The antibody Fv covered a mostly helical surface of its target, a SiaC family regulatory phosphoprotein domain-containing protein from Gammaproteobacteria. The heavy chain lay over a hydrophobic patch bordered by acidic side chains and a short loop, and the light chain reached the neighbouring helices. All structures and binding outcomes were computed, and none rested on an affinity measurement.

Target sequence: MDERLYIPATPDTPEVDFHFAQRHLSLRGESYPESAVHFYHDILQRTRAFLQGLKEDRVRVTIELKYFNSSSTKMLFNLVECLNQATADGNHILLEWLHDPEDDTLLEFGQELAEDFPDLDLRLIPTQSA

Starting design: VH: EVQLVQSGAEVKKPGESLKISCKGSGYTGIFIGYGWVRQMPGKGLEWMGMIDRYTGDTSYSEKFKVQVTISADKSISTAYLQWSSLKASDTAMYYCARLSLKHSGAIFYWGQGTLVTVSS VL: DIVMTQTPLSLSVTPGQPASISCRSSQSLVDSLAFNSLHWYLQKPGQSPQLLIYEASNRFSGVPDRFSGSGSGTDFTLKISRVEAEDVGVYYCMQFSVEHLTFGQGTKVEIK

Folding the sequences together gives this model.
Amino acid sequence: MDERLYIPATPDTPEVDFHFAQRHLSLRGESYPESAVHFYHDILQRTRAFLQGLKEDRVRVTIELKYFNSSSTKMLFNLVECLNQATADGNHILLEWLHDPEDDTLLEFGQELAEDFPDLDLRLIPTQSA
Amino acid sequence: EVQLVQSGAEVKKPGESLKISCKGSGYTGIFIGYGWVRQMPGKGLEWMGMIDRYTGDTSYSEKFKVQVTISADKSISTAYLQWSSLKASDTAMYYCARLSLKHSGAIFYWGQGTLVTVSS
Amino acid sequence: DIVMTQTPLSLSVTPGQPASISCRSSQSLVDSLAFNSLHWYLQKPGQSPQLLIYEASNRFSGVPDRFSGSGSGTDFTLKISRVEAEDVGVYYCMQFSVEHLTFGQGTKVEIK
């Protein structure tokens, strides 16, 4: 049983800090991996396994990306889909989607995620980065 | 109702430039972006590349990487396929496609096609 | 790029008989969440392609139940339980691996 998945940030990849025991998962930075499939594979697998083991639990997820490339878009969608499934399974998943108010890309993607997953507790939170 | 409406047929000469368009309408919700598919006369479907709706990133099949430019204007929901210098071998039907994010890139909606004829 | 290989490339079928088309990929198409990024299309004569099956086995809306898809990983099959005259055309499998997408060569289905 892994209690934490930690991947330090690089110039091209975000910091991954998934504290499974504490029920707090965070993804912060920029996502331009050379292979998004390779970078996110273990992250998605471990997160799905963790979520599938929950019973009426509470999890806080924080996503604060300054930028992401197109290959990361599918990986992020897959992550949010796992969160939505865990919500459908009877858990309370709080997803904090942080966005730069000066960058419509993050806001637009987050808004459309909220529309596609209406039962997920997704909060669009503007950052104070000005 | 979701529609992808492409610009009309083109007859061109080698060396000329060309930009064809694909306008999407009637869709709400998340999708990956717009892609382009070539079909040469009597041949199969060939993926050319796409543009991501959110990031604006483009990706190209290696065969087409320096042959064409894919772009979009998000404000009018329109994608473009562009040649700086056409060749006779560019004669083909060109389809635009809208890739589903929810369903692993499946193409639920295709444009009607734009026939491009390049002859001297 | 991932290579998609269809067999057969041409199929001549008596109406009412079954047909089966194979699609093989050079790499596994199962993603980190166990979805198969493999889709099937039909291009009828003179028409744009149309979706039949998405994610290996899901029938698109309005597609008759005589069409079914199966398989996982590298080996996929499209089956038509009883071929009808309106089923003629070219069938393509397609994979989506992140930003890269590849079609099979196509299988032309004709009526005998």
């Amino acid at each position: 049983m892994d209690e934490r998945l930690y991947i330090p940030a690089t110039p091209d990849t975000p910091e991954v800090d998934f504290h499974f025991a504490q029920r707090h998962l965070s993804l912060r930075g920029e996502s331009y991996p050379e292979s998004a499939v390779h970078f996110y594979h273990d992250i998605l697998q471990r997160t799905r396994a963790f979520l599938q083991g929950l019973k009426e639990d509470r999890v806080r997820v924080t996503i604060e990306l300054k930028y992401f490339n197109s290959s990361s878009t599918k990986m992020l969608f897959n992550l949010v889909e796992c969160l939505n499934q865990a919500t459908a399974d009877g858990n309370h998943i709080l997803l904090e989607w942080l966005h730069d108010p000066e960058d419509d890309t993050l806001l637009e993607f987050g808004q459309e995620l909220a529309e596609d997953f209406p039962d997920l507790d997704l909060r669009l939170i503007p950052t104070q980065s000005a | 109702e979701v529609q992808l409406v492409q610009s009309g047929a083109e007859v061109k000469k080698p060396g000329e430039s060309l930009k064809i368009s694909c306008k999407g309408s009637g869709y709400t919700g998340i999708f990956i972006g717009y892609g382009w598919v070539r079909q040469m006369p009597g041949k199969g479907l060939e993926w050319m590349g796409m543009i991501d709706r959110y990031t604006g990133d483009t990706s190209y099949s290696e065969k087409f990487k320096v042959q064409v430019t894919i772009s979009a204007d998000k404000s009018i929901s329109t994608a473009y396929l562009q040649w700086s210098s056409l060749k006779a071998s560019d004669t083909a039907m060109y389809y635009c496609a809208r890739l589903s994010l929810k369903h692993s890139g499946a193409i639920f909606y295709w444009g009607q096609g734009t026939l491009v004829t390049v002859s001297s | 790029d991932i290579v998609m290989t269809q067999t057969p490339l041409s199929l001549s079928v008596t109406p009412g008989q079954p047909a089966s088309i194979s699609c093989r990929s050079s790499q596994s198409l199962v993603d980190s969440l166990a979805f198969n990024s493999l889709h099937w299309y039909l291009q009828k004569p003179g028409q744009s392609p149309q979706l039949l099956i998405y994610e290996a086995s899901n029938r698109f809306s309005g597609v008759p139940d005589r069409f079914s898809g199966s398989g996982s990983g590298t080996d996929f099959t499209l089956k038509i339980s009883r071929v009808e005259a309106e089923d003629v055309g070219v069938y393509y499998c397609m994979q989506f691996s992140v930003e890269h997408l590849t079609f099979g060569q196509g299988t032309k289905v004709e009526i005998k």

Antibody residues carry the prefix H: (heavy) or L: (light), target residues carry none, and numbering runs sequentially along each chain. Each design was built on, and compared with, the best one so far, called the baseline.

## Design 1

This design had glutamine in place of L:Ala34, a CDR-L1 residue with no lasting target contact. The mutation was predicted to be harmless but no improvement, and the starting design remained the baseline. The glutamine only grazed Arg48, probably too lightly to matter.

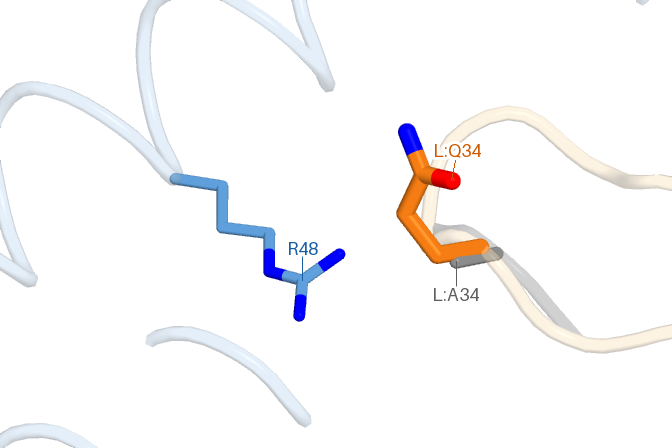
Glutamine in place of L:Ala34 near Arg48, with the old side chain gray, the new one orange and the target blue. Dashes in these pictures mark polar contacts in a single prediction; the discussion ignores those that don't recur across predictions.

## Design 2

Phenylalanine in place of H:Tyr54 was paired with arginine in place of H:Lys102. The tyrosine, in CDR-H2, had lain against Glu108, Phe109 and Glu112, hydrogen bonding to Glu112 and, through its backbone, to Thr105. The lysine, in CDR-H3, had touched only Phe77.

Predicted affinity increased, and both mutations entered the baseline. Phenylalanine kept the ring packing without the hydrogen bonds. Arginine stayed on Phe77, reached Phe117, formed salt bridges with Glu81 and Asp116, and bonded to the Asp116 backbone. Elsewhere, H:Asp52 gained a hydrogen bond to Thr73, and H:Arg53 lost its salt bridge with Glu108. The broad guanidinium group plausibly suited the acidic border, although neither mutation was tested alone.

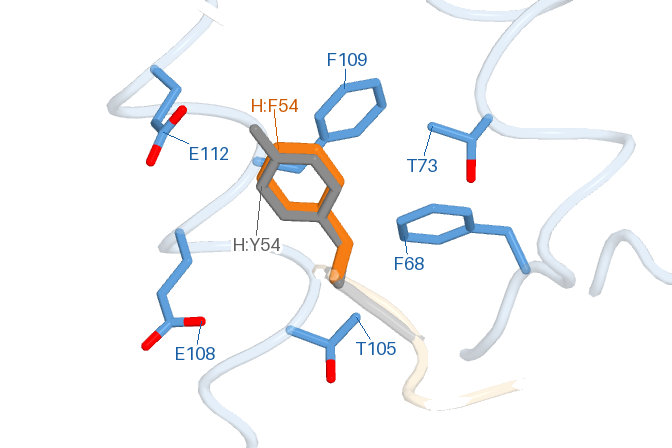
Phenylalanine in place of H:Tyr54, with Thr105, Glu108, Phe109 and Glu112.

## Design 3

Asparagine was put in place of H:Ile30, and lysine back in place of H:Arg102. The CDR-H1 isoleucine had nestled among Phe77, Phe109, Glu112, Leu113 and Asp116, while the arginine had bridged Glu81 and Asp116.

The design ranked far lower. Asparagine made hydrogen bonds to Glu112 and Asp116 but lost the packing, and lysine kept only Phe77. Both the lost hydrophobic contact and the missing salt bridges probably contributed.

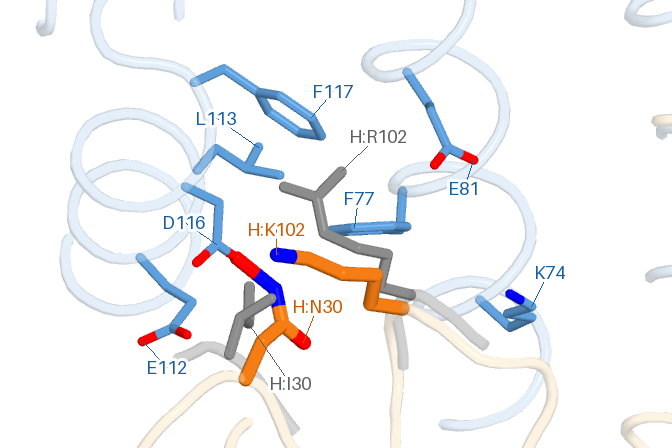
Asparagine in place of H:Ile30 and lysine in place of H:Arg102, with Phe77, Glu81, Glu112 and Asp116.

## Design 4

CDR-H2 received threonine in place of H:Phe54, which had covered Glu108, Phe109 and Glu112, and leucine in place of H:Thr55, which had touched the target loop at Phe68. The pair was predicted to weaken binding greatly. No reliable binding pose emerged, so loss of the aromatic ring was only a possible explanation.

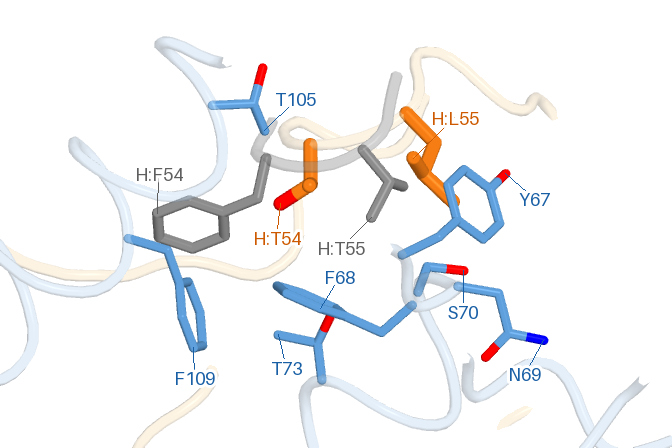
Threonine in place of H:Phe54 and leucine in place of H:Thr55, with Phe68, Asn69 and Phe109.

## Design 5

Phenylalanine in place of H:Ile30 and isoleucine in place of H:Phe54 exchanged two side chains that had both contacted Phe109 and Glu112. Predicted affinity decreased sharply, and the complex could not be modelled with confidence. Because overall composition was unchanged, the result suggested that shape mattered beyond hydrophobicity at one or both positions.

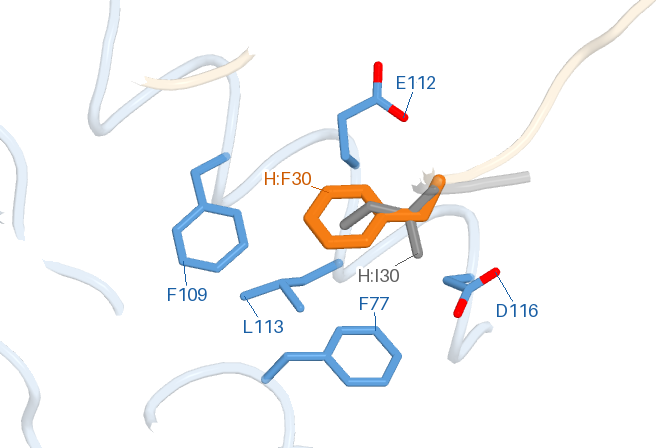
Phenylalanine in place of H:Ile30, with Phe77, Phe109 and Leu113.

## Design 6

Two CDR-H2 charges were reversed, with glutamate in place of H:Arg53 and arginine in place of H:Asp57. H:Arg53 had formed a salt bridge with Glu112, and H:Asp57 a hydrogen bond to the Ser70 backbone. This design ranked far below the baseline. Its pose was uncertain, but repulsion from Glu112 and the loss of an acceptor beside Ser70 were plausible causes.

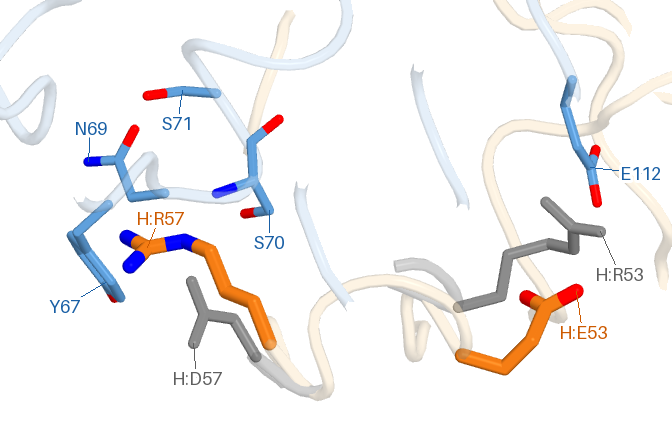
Glutamate in place of H:Arg53 and arginine in place of H:Asp57, laid onto the earlier design's pose near Ser70 and Glu112.

## Design 7

The only mutation was asparagine in place of H:Asp52, a CDR-H2 residue that had rested on Ser70 and hydrogen bonded to Thr73. It was predicted to strengthen binding and was carried forward.

Asparagine bonded to both Ser70 and Thr73, probably because an amide can donate as well as accept hydrogen bonds. H:Asp57 also gained a bond to Tyr67 and L:Val98 met Lys74, while L:Ser32 lost its contacts with His41 and Leu44.

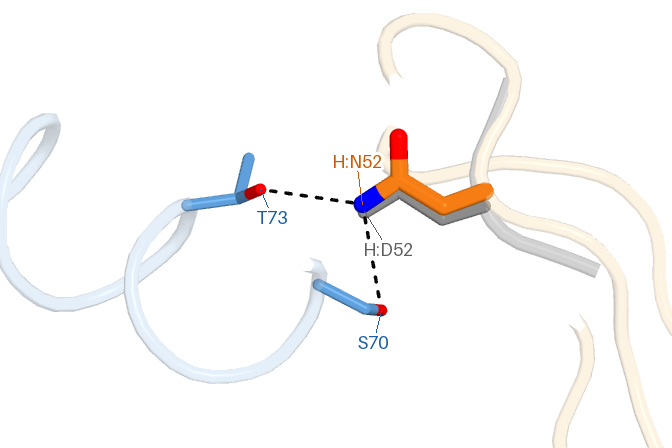
Asparagine in place of H:Asp52, with Ser70 and Thr73.

## Design 8

This design carried phenylalanine in place of H:Thr55 and glutamate in place of H:Asp57. The threonine had touched Phe68, and the aspartate had bonded to Tyr67 and the Ser70 backbone.

Predicted affinity decreased. The new ring spread across Tyr67, Phe68, Thr105 and Leu106, and glutamate bonded to Ser70 but not Tyr67. Meanwhile H:Phe54 left Glu108 and Glu112 for Thr73, and H:Arg102 lost its salt bridge with Asp116. The bulky ring may have gained its contacts at its neighbour's expense.

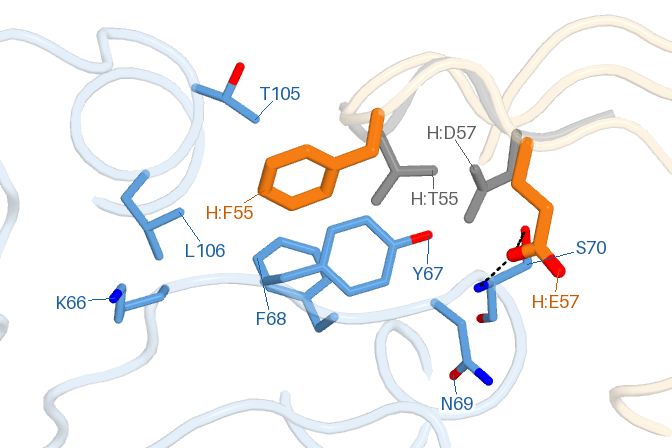
Phenylalanine in place of H:Thr55 and glutamate in place of H:Asp57, with Tyr67, Phe68, Ser70 and Thr105.

## Design 9

Histidine in place of H:Ile30 came with threonine in place of L:Phe35. The isoleucine had covered the patch around Phe77, Phe109 and Leu113, whereas the CDR-L1 phenylalanine had merely brushed Arg48 and Glu81.

Together the mutations were predicted to be very harmful. Histidine engaged only Asp116, threonine made no stable contact, and the salt bridge between H:Arg102 and Glu81 disappeared. As in design 3, a more polar residue at H:30 failed to cover the patch, a likely cause that was again not isolated.

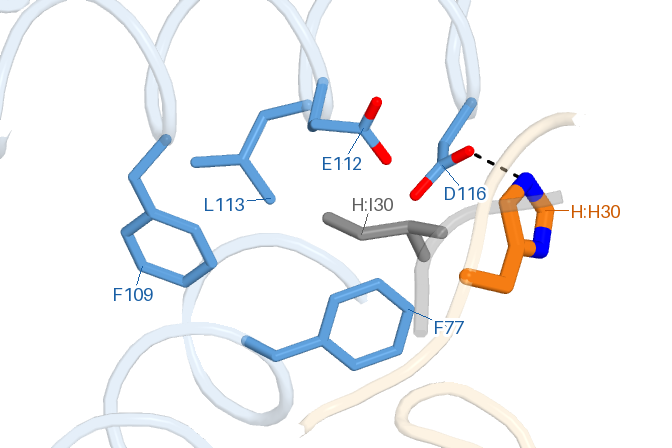
Histidine in place of H:Ile30, with Phe77, Phe109, Leu113 and Asp116.

## Design 10

Phenylalanine in place of H:Thr55, the contact for Phe68, was combined with threonine in place of H:Arg102, which had engaged Phe77, Glu81, Asp116 and Phe117.

The combination ranked lower. The ring reached the same residues as in design 8, and H:Phe54 again lost Glu108 and Glu112. H:Thr102 touched Phe77 and hydrogen bonded to Asp116 but, being neutral, formed no salt bridges. Either change could have accounted for the decline.

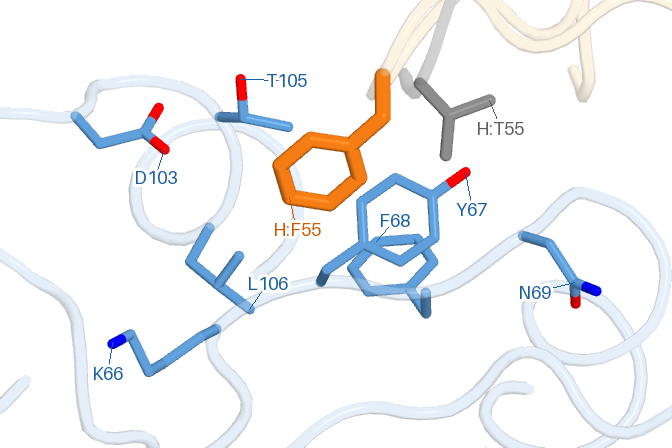
Phenylalanine in place of H:Thr55, with Tyr67, Phe68, Thr105 and Leu106.

## Design 11

Leucine in place of H:Ile32 (CDR-H1) and glycine in place of L:Ala34 altered two residues without persistent target contacts. The pair was predicted to be helpful, and both joined the baseline.

Leucine packed against Thr73, perhaps because its branch lies farther from the backbone. Glycine made no lasting contact, but nearby L:Ser32 regained His41 and Leu44, possibly through a more flexible CDR-L1. The two contributions could not be separated.

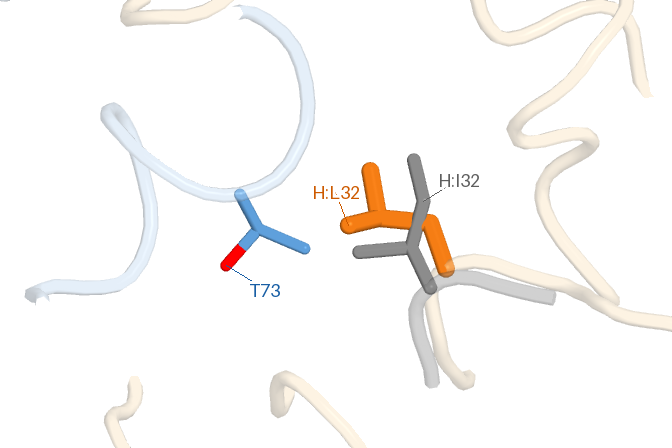
Leucine in place of H:Ile32, with Thr73.

## Design 12

Serine stood in place of H:Asn52, which had bonded to Ser70 and Thr73, and leucine in place of L:Glu99, a CDR-L3 residue that had touched Ser71 and bonded to the Ala36 backbone. These mutations were predicted to weaken binding. Serine still lay against Ser70 and leucine against Ser71, but neither kept its predecessor's hydrogen bonding, which probably explained the loss.

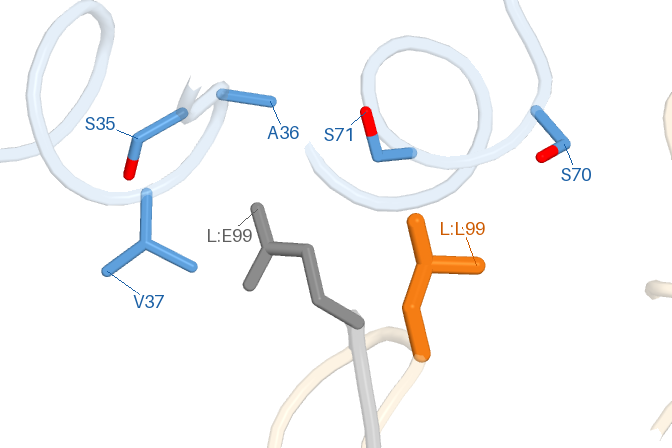
Leucine in place of L:Glu99, with Ala36, Val37 and Ser71.

## Design 13

Glycine in place of H:Leu32 removed a side chain that had leaned on Thr73. Predicted affinity decreased steeply with this one mutation, and no dependable pose was obtained. The leucine may have supported the shape of CDR-H1 as well as touching the target, whereas glycine could have left a cavity and a looser backbone.

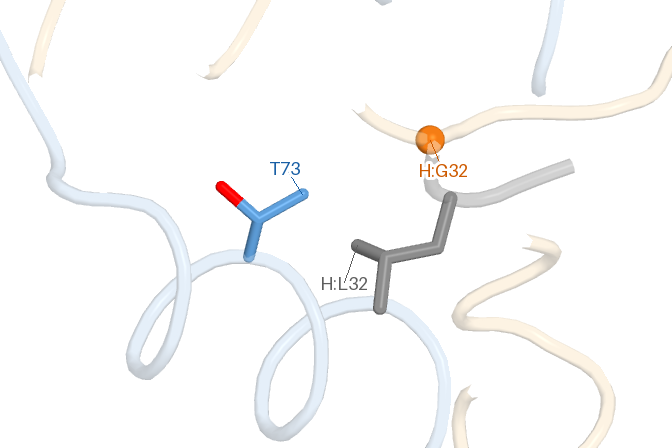
Glycine in place of H:Leu32, with Thr73.

## Design 14

CDR-L1 received threonine in place of L:Ser32 and glutamine in place of L:Leu33. The serine had bonded to His41 and touched Leu44, and the leucine had contacted Arg48, Asn78 and Cys82.

The design ranked about level with the baseline and was not adopted. Threonine kept only packing against His41, while glutamine touched Asn78 and bonded to Glu81. That bond, and a new one from the H:Arg102 backbone to Lys74, may have offset the lost contacts.

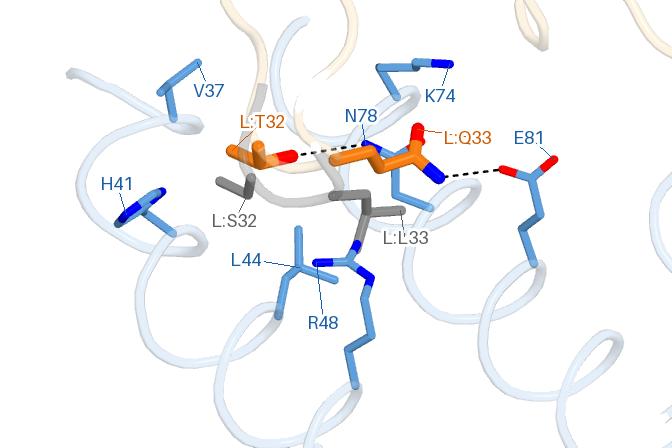
Threonine in place of L:Ser32 and glutamine in place of L:Leu33, with His41, Arg48, Asn78 and Glu81.

## Design 15

Here phenylalanine in place of H:Thr55 accompanied glutamate in place of L:Ser32. The threonine had rested on Phe68, and the serine on His41 and Leu44.

The pair was predicted to be harmful. Glutamate retained only Leu44, and although the ring again made broad contact around Phe68, H:Phe54 lost Glu108. That loss recurred with each partner mutation of H:Phe55, which suggested crowding within CDR-H2.

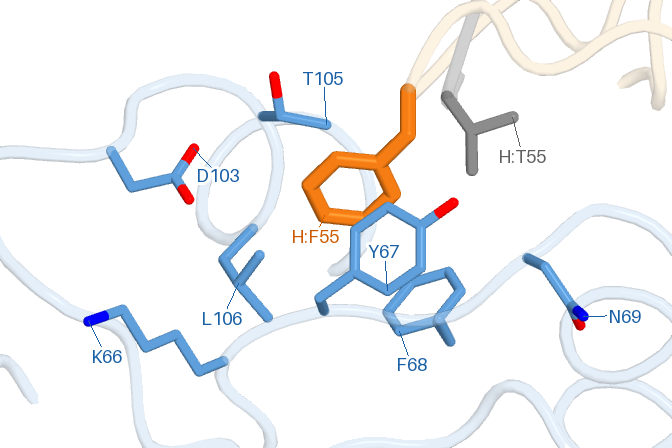
Phenylalanine in place of H:Thr55, beside Tyr67, Phe68, Thr105 and Leu106.

## Design 16

Phenylalanine was introduced in place of L:Leu33, which had packed against Arg48, Asn78 and Cys82. Predicted affinity was essentially unchanged, and the baseline kept leucine. The ring preserved those contacts and the backbone hydrogen bond to Arg48, and added Leu44. Taken with design 14, this pointed to a tolerant position.

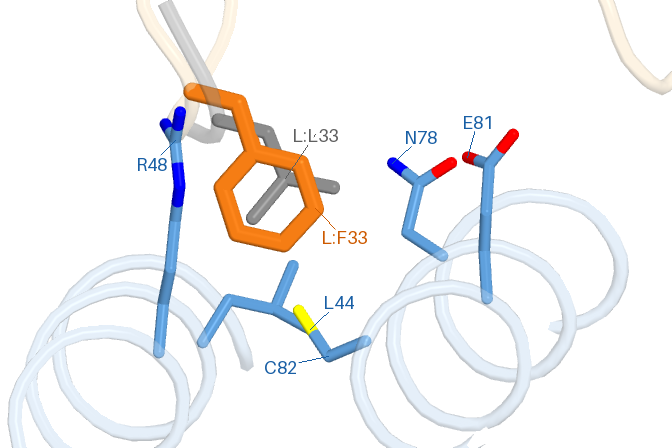
Phenylalanine in place of L:Leu33, with Leu44, Arg48, Asn78 and Cys82.

## Design 17

CDR-H3 received glutamate in place of both H:Leu101 and H:Arg102. The leucine had lain against Thr73, Lys74 and Phe77, and the arginine had paired with Glu81 and Asp116. The design ranked far lower and could not be placed reliably on the target. The carboxylates probably sacrificed hydrophobic contact while repelling the acidic border.

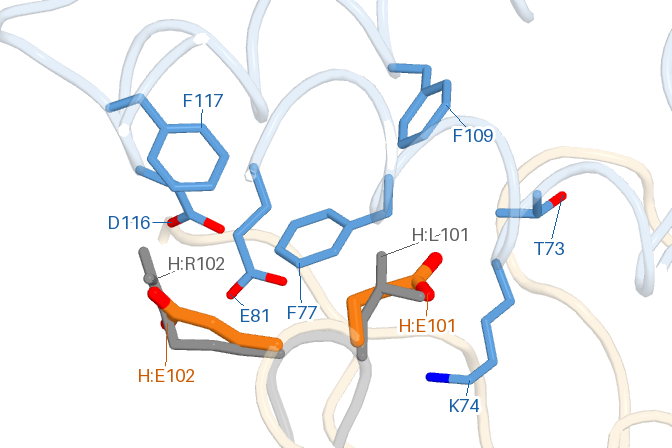
Glutamate in place of H:Leu101 and H:Arg102, with Lys74, Phe77, Glu81 and Asp116.

## Final design and interface preferences

Design 11 was the best overall and ranked far higher than the start, with a confidently predicted interface. It carried leucine in place of H:Ile32, asparagine in place of H:Asp52, phenylalanine in place of H:Tyr54, arginine in place of H:Lys102 and glycine in place of L:Ala34.

Final sequence: VH: EVQLVQSGAEVKKPGESLKISCKGSGYTGIFLGYGWVRQMPGKGLEWMGMINRFTGDTSYSEKFKVQVTISADKSISTAYLQWSSLKASDTAMYYCARLSLRHSGAIFYWGQGTLVTVSS VL: DIVMTQTPLSLSVTPGQPASISCRSSQSLVDSLGFNSLHWYLQKPGQSPQLLIYEASNRFSGVPDRFSGSGSGTDFTLKISRVEAEDVGVYYCMQFSVEHLTFGQGTKVEIK

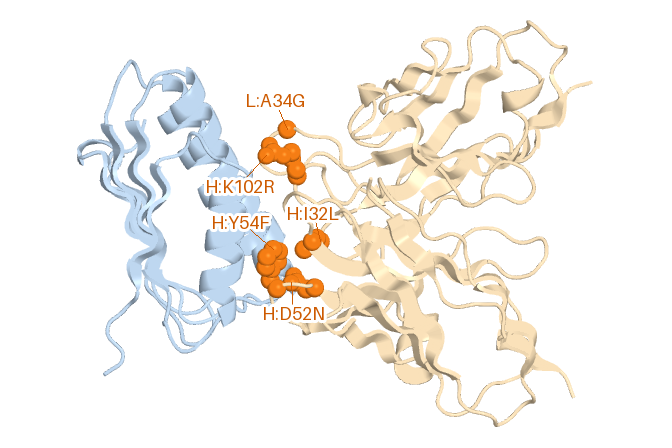
The whole final complex, with the target pale blue, the binder pale orange and side chains that differ from the start as orange spheres.

The predictions favored a hydrophobic heavy-chain centre, with H:Ile30 on Phe77, Phe109 and Leu113, H:Phe54 on Phe109, H:Leu32 on Thr73 and H:Leu101 on Lys74 and Phe77. Around it they favored positive charge facing the acidic border, with H:Arg102 at Glu81 and Asp116 and H:Arg53 at Glu112. Near the target loop they preferred compact polar side chains: H:Asn52, H:Thr55 and H:Asp57. CDR-L1 was more permissive, particularly at L:33 and L:34.

The predictions disfavored designs with polar residues at H:30, glycine at H:32, nonaromatic residues at H:54, bulk at H:55, reversed charges in CDR-H2 or CDR-H3, or lost hydrogen bonds at H:52 and L:99. Among the heavy-chain preferences, only asparagine over aspartate at H:52 and leucine over glycine at H:32 rested on single mutations; the rest were inferred from pairs.